The target was the ubiquitin-like protein NEDD8.

Target sequence: MLIKVKTLTGKEIEIDIEPTDKVERIKERVEEKEGIPPQQQRLIYSGKQMNDEKTAADYKIQGGSVLHLVLALRGGEVLHCPTSLLLTL

Starting nanobody, numbered sequentially along the chain: QVQLQESGGGLEQPGGSLRLSCATSGVTGTIAQEGWYRQAPGKQRELVATFNSKDLADYADFVEGRFTISRDNAKNTVYLQMNGLRPEDTAVYYCHAIILYRRTRVLVQYWGQGTQVTVSS

Predicted structure:
């Protein structure tokens, strides 16, 4: 099923997932497109921060659902800005 | 350097309201993300609300529509309007920002010192 992930700049990317896919897999798909490592991603759906070990079905994600990407850096941590994000900021 | 300064915390009754402010100064890069986090005693710091660069807001599930994040770009200030306060909202609230430095092509995060919100009868 096709879902959308809204990035930091409001850009929407489409990813194809199955209901049985874990959130970690969704983050890997986002990394392929945006270059942000999964450990530095926080995904939010319907106001809920998503747990890596749960599946898309656990959050009742459907085709056309919109997830929100937020950066999750630790204190003192820096992230090299991916080209796609740099071009849209 | 970059400073985030929170204000507006305090003591409130259940069902009451508070408006938190976060003034930013010293920013030389591009703000990529802004938001509010909170930390209650003995708990981990947790996301409350964020803005992305298109002024699209996102909220943690526990907010349940009670809080609204907003921005006044002329004042370089982000607000958190907190309505319907509950005792479980008691925490230190932290302003947070992620800034892009184009010269070095890095994103760096910054935290404010926090403002205490206490909700008790």

All structures and binding effects described here were computed predictions rather than measurements.

## Candidate 1

The nanobody received phenylalanine in place of Gln33 in CDR1 and valine in place of Arg102 in CDR3. Gln33 had rested against the target's Leu8 and Val70 and hydrogen-bonded to its Leu71 backbone; Arg102 had bonded to the target backbone at Leu86 and Leu89.

The candidate underperformed its parent, the starting design, in silico. No reliable binding pose emerged, but neither new side chain could donate the original hydrogen bonds, a possible cause.

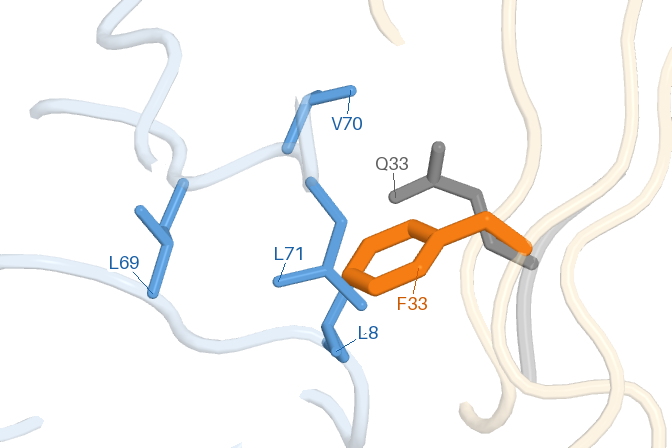
Phenylalanine (orange) in place of Gln33 (gray), overlaid on the parent's pose beside target Leu8, Val70 and Leu71 (blue). In every panel, a dashed line is a polar contact in that particular model; the discussion ignores those that don't recur across predictions.

## Candidate 2

CDR3 took proline in place of Arg105 and histidine in place of Gln109. Arg105 had hydrogen-bonded to target His80, Cys81 and Thr83, and Gln109 to the target backbone at Leu73 and Arg74.

The pair was predicted to diminish binding, and the pose was uncertain. Proline, lacking an amide hydrogen, may have disrupted backbone pairing with Cys81.

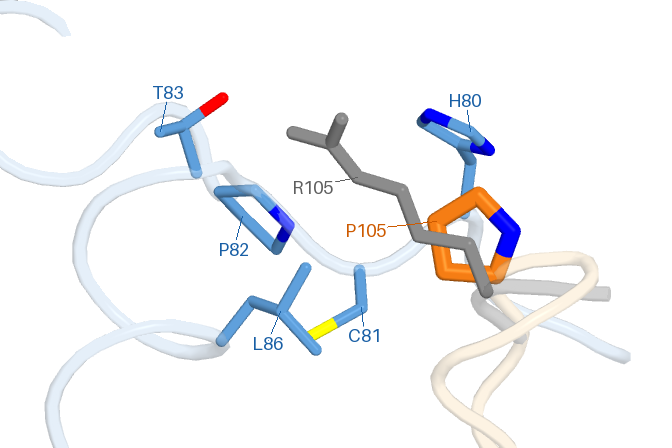
Proline in place of Arg105, overlaid on the parent's pose near target His80, Cys81 and Thr83.

## Candidate 3

Proline in place of Gln33 accompanied phenylalanine in place of Leu107. Gln33 had bonded to target Leu71, while Leu107, in CDR3, had paired backbones with target Leu79 and touched Cys81.

The result was a predicted loss, without a dependable pose. Either a constrained CDR1 or crowding by the ring could have been responsible.

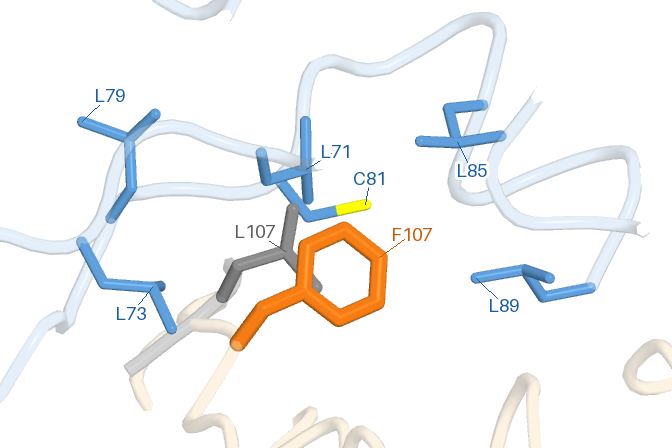
Phenylalanine in place of Leu107, among target Leu71, Leu73, Leu79 and Cys81.

## Candidate 4

This candidate carried glutamate in place of Gln33 and, in CDR2, glycine in place of Ser53. The original residues had hydrogen-bonded to the target backbone at Leu71 and Leu8, respectively.

It was inferior by the score and could not be placed reliably. Glutamate keeps glutamine's shape without its hydrogen-bond donor, which may have mattered, as may glycine's flexibility.

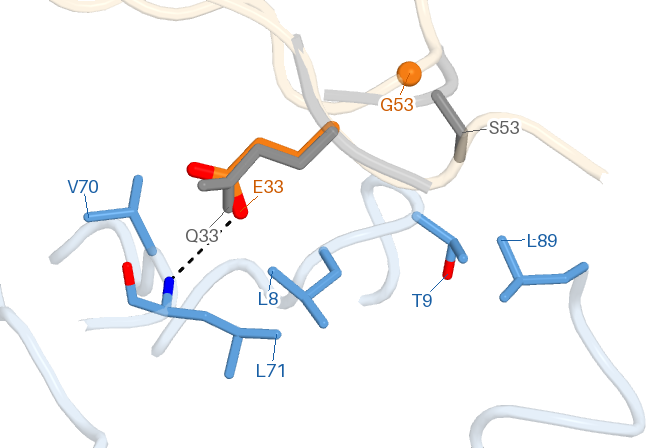
Glutamate in place of Gln33 and glycine in place of Ser53, near target Leu8, Val70 and Leu71.

## Candidate 5

Leucine appeared in place of both Gln33, a partner of target Leu71, and Arg105, a partner of target His80, Cys81 and Thr83.

Predicted binding diminished, and the pose was unresolved. Both substitutions removed side-chain hydrogen bonding, though their effects could not be separated.

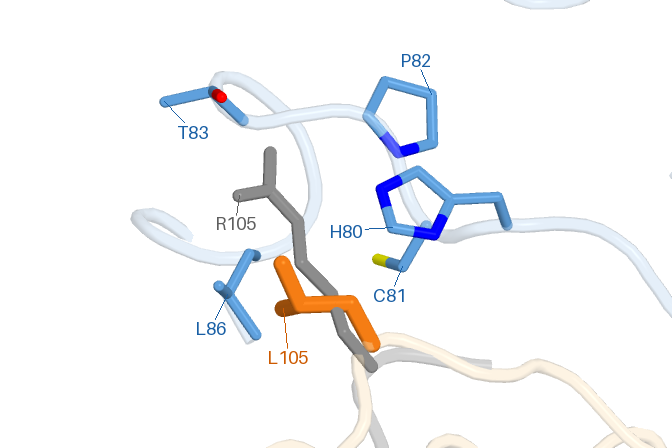
Leucine in place of Arg105, overlaid on the parent's pose beside target His80, Cys81 and Thr83.

## Candidate 6

Tryptophan in place of Arg102 came with asparagine in place of Gln109. The arginine had bonded to the target backbone at Leu86 and Leu89, the glutamine at Leu73 and Arg74.

The combination underperformed in silico, giving no trustworthy pose. A rigid indole and a shorter amide may have reached those backbone groups less easily.

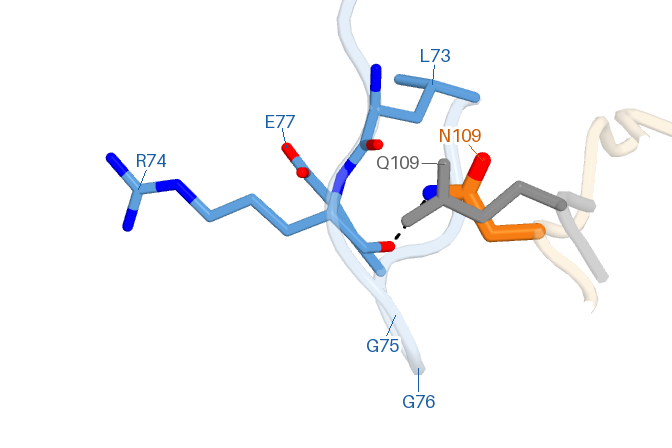
Asparagine in place of Gln109, near target Leu73 and Arg74.

## Candidate 7

Glycine in place of Ser53 was paired with proline in place of Ile98. Ser53 had bonded to target Leu8; Ile98, in CDR3, had lain against target Leu71 and Leu73.

A predicted loss followed. Proline might have distorted CDR3, but the pose was too uncertain to tell.

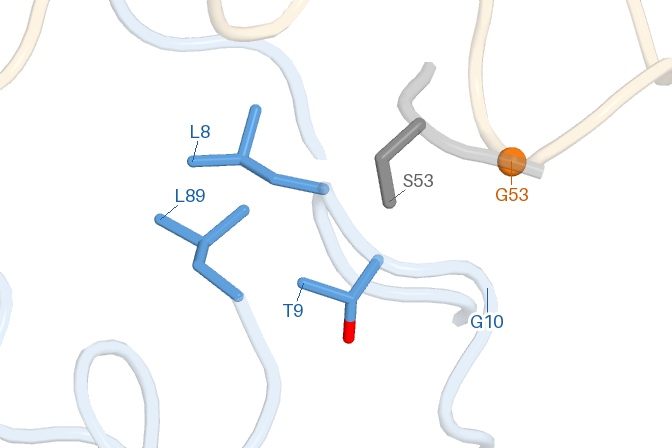
Glycine in place of Ser53, overlaid on the parent's pose near target Leu8 and Thr9.

## Candidate 8

The substitutions were phenylalanine in place of Asp58 in CDR2 and threonine in place of Val106 in CDR3. Asp58 had contacted target Ile44 and His68, whereas Val106 had only grazed target Leu79, His80 and Cys81.

The pair was predicted to boost binding, and this candidate became the parent. Phe58 met Ile44 and Thr106 met target Val78, although contacts elsewhere, including one with target Lys6, lapsed. Hydrophobic Ile44 probably suited a ring better than a carboxylate, which is costly to bury, but neither substitution was tested alone.

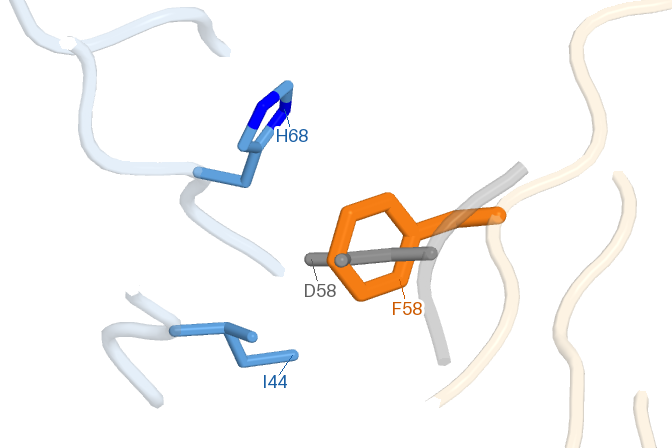
Phenylalanine in place of Asp58, beside target Ile44 and His68.

## Candidate 9

Threonine stood in place of Gln33 and phenylalanine in place of Arg102. Gln33 had bonded to the target backbone at Leu71, and Arg102 at Leu86 and Leu89.

The predicted loss was large, with no reliable pose. Threonine was perhaps too short to replace glutamine, and phenylalanine's ring offered no donor.

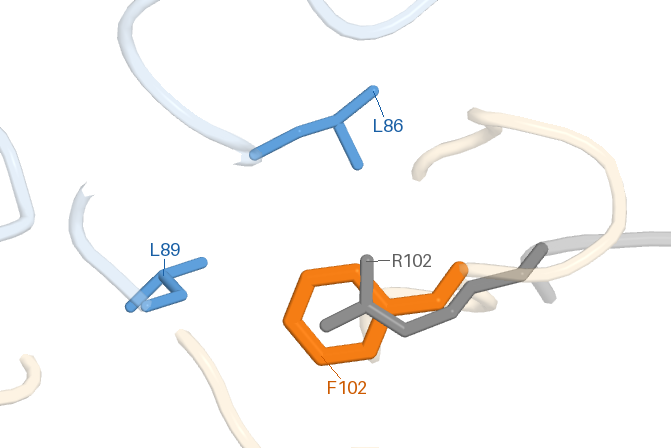
Phenylalanine in place of Arg102, near target Leu86 and Leu89.

## Candidate 10

CDR2 received isoleucine in place of both Leu56, which had brushed target Gly10, and Phe58, which had rested on target Ile44.

Superior by the score, this candidate became the parent. Ile58 touched both Ile44 and target His68, while Ile56 made no persistent contact. The nanobody's Asp61 gained a salt bridge to target Lys48, and its Asn52 lost a hydrogen bond to target Leu8. The gain may have reflected a broader adjustment around CDR2.

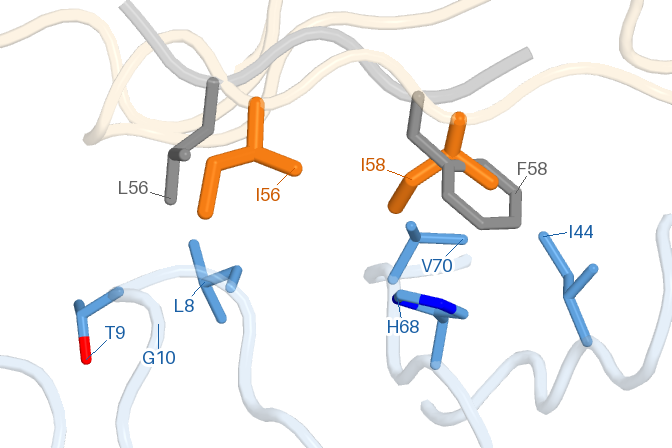
Isoleucine in place of Leu56 and Phe58, with target Gly10, Ile44 and His68.

## Candidate 11

Valine in place of Ile58 accompanied leucine in place of Arg105. Ile58 had touched target Ile44 and His68; Arg105 had lain against target His80 and Leu86 and bonded to Cys81 and Thr83.

The candidate underperformed in silico. Val58 kept the same partners. Leu105 preserved the packing and backbone pairing but lost arginine's side-chain bonds to Cys81 and Thr83. Lost polarity there, or valine's smaller surface, could explain the decline.

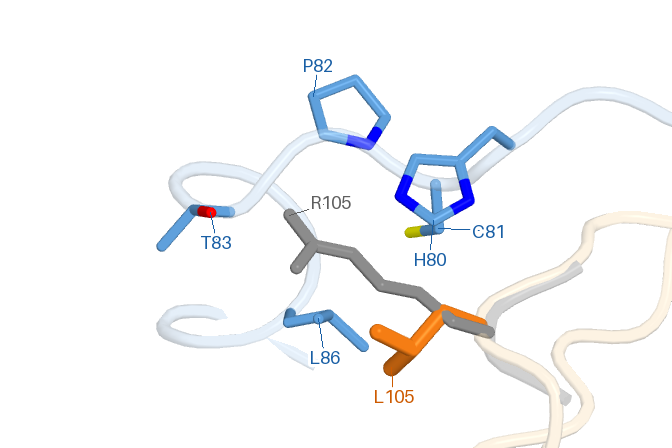
Leucine in place of Arg105, with target His80, Cys81, Thr83 and Leu86.

## Candidate 12

This candidate had tryptophan in place of Gln33 and valine in place of Gln109. The glutamines had contacted target Leu71 and Leu73, respectively, through both packing and hydrogen bonds.

It was far inferior by the score and lacked a credible pose. Removing both amides may have cost anchors along that stretch of target backbone.

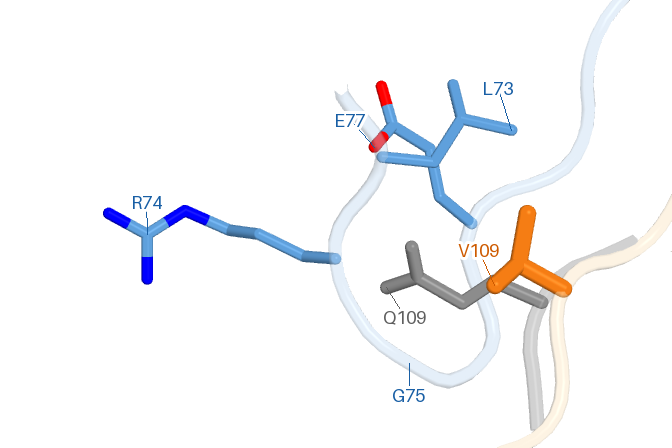
Valine in place of Gln109, near target Leu73 and Arg74.

## Candidate 13

Histidine in place of Ile58 was combined with tyrosine in place of Arg102. Ile58 had met target Ile44 and His68, and Arg102 the target backbone at Leu86 and Leu89.

Binding was predicted to diminish sharply. The pose was too doubtful for contacts to explain why.

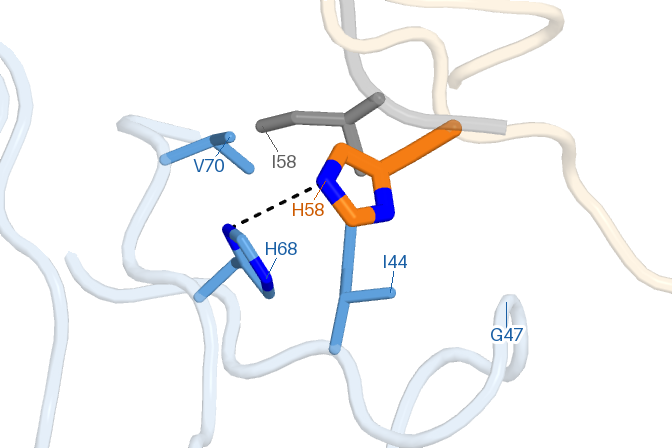
Histidine in place of Ile58, near target Ile44 and His68.

## Candidate 14

The nanobody took leucine in place of Ile58, which had touched target Ile44 and His68, and lysine in place of Arg105, which had bonded to target Cys81 and Thr83.

Predicted binding was essentially unchanged, and the parent was retained. Leu58 kept both partners, while Lys105 made the same contacts as Leu105 in candidate 11. Arginine's side-chain bonds therefore seemed dispensable here; positive charge at 105 or sufficient bulk at 58 may have mattered more.

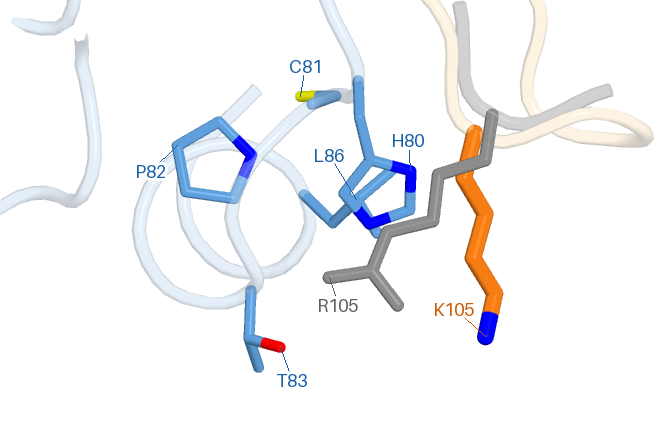
Lysine in place of Arg105, beside target His80, Cys81 and Thr83.

## Candidate 15

Glutamine in place of Thr50, in CDR2, came with asparagine in place of Arg105. Thr50 had scarcely reached target Val70; Arg105 had engaged target His80, Cys81, Thr83 and Leu86.

A large predicted loss resulted. Gln50 contacted Val70, but Asn105 kept only the backbone pairing with Cys81. The nanobody's Ser53 also lost a bond to target Leu8, and its Ile58 left target Ile44. Poorer packing in both regions probably outweighed the added contact.

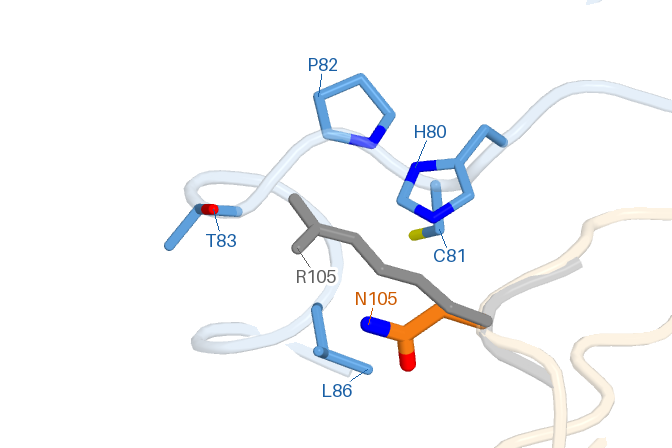
Asparagine in place of Arg105, near target His80, Cys81 and Leu86.

## Candidate 16

CDR2 carried leucine in place of Asn52 and phenylalanine in place of Ile58. Asn52 had touched target Leu8, and Ile58 target Ile44 and His68.

The candidate outperformed its parent in silico and was kept. The pose shifted: Leu52 now met Ile44 and His68, while Phe58 spanned target Ile44, Gly47 and Gln49. The nanobody's Leu47, Thr50 and Phe51 gained contacts with target Arg42, Val70 and Leu8, respectively, as its Ala32, Tyr37 and Ser53 lost theirs with target Leu89, Arg42 and Leu8. Broader hydrophobic coverage of Ile44 was a plausible cause. Since candidate 10 had improved while giving up Phe58, the ring's value probably depended on its neighbours.

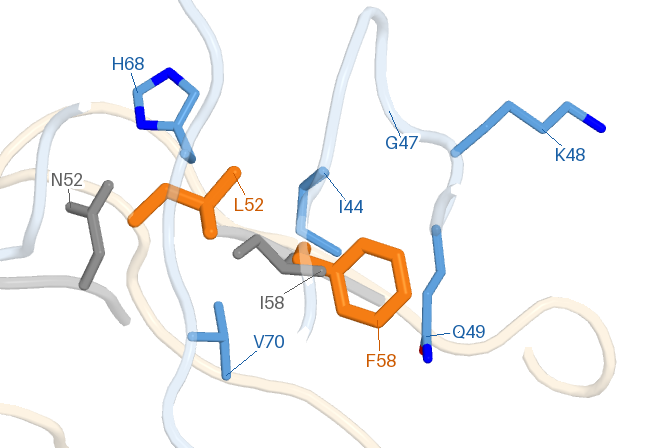
Leucine in place of Asn52 and phenylalanine in place of Ile58, with the parent overlaid on the new pose near target Ile44, Gly47, Gln49 and His68.

## What the predictions favored

Candidate 16 was the best design, far superior to the start by the score, although its modelled interface was only moderately certain. It carried the substituted residues Leu52, Ile56, Phe58 and Thr106.

Final sequence: QVQLQESGGGLEQPGGSLRLSCATSGVTGTIAQEGWYRQAPGKQRELVATFLSKDIAFYADFVEGRFTISRDNAKNTVYLQMNGLRPEDTAVYYCHAIILYRRTRTLVQYWGQGTQVTVSS

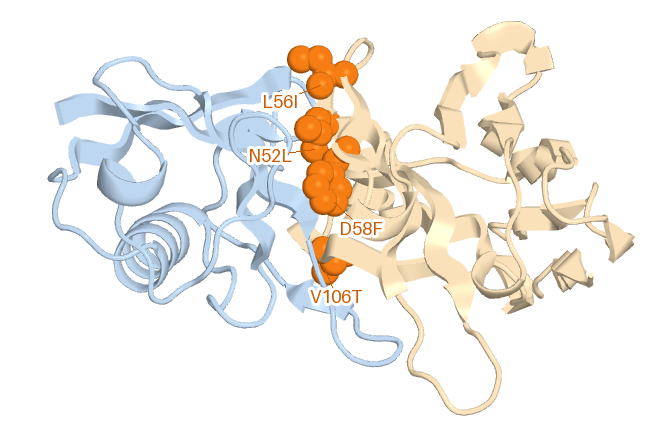
The final complex, with the target pale blue, the nanobody pale orange and side chains differing from the start as orange spheres.

The predictions favored hydrophobic side chains facing the target's Ile44 and His68: leucine at nanobody position 52 together with phenylalanine at 58, or isoleucine or leucine at 58 in the earlier pose. They also favored retaining Gln33, whose amide bonded to the target's Leu71 backbone. In CDR3, nonpolar Ile98 and Leu107 covered target Leu71, Thr106 met target Val78, and positions 105 and 107 paired backbones with target Cys81 and Leu79. A long, positive side chain appeared to suit 105.

The predictions argued against aspartate or histidine at 58, proline at contact positions, and replacing Gln33, Arg102 or Gln109. Because substitutions always came in pairs, each single-position preference remained an inference.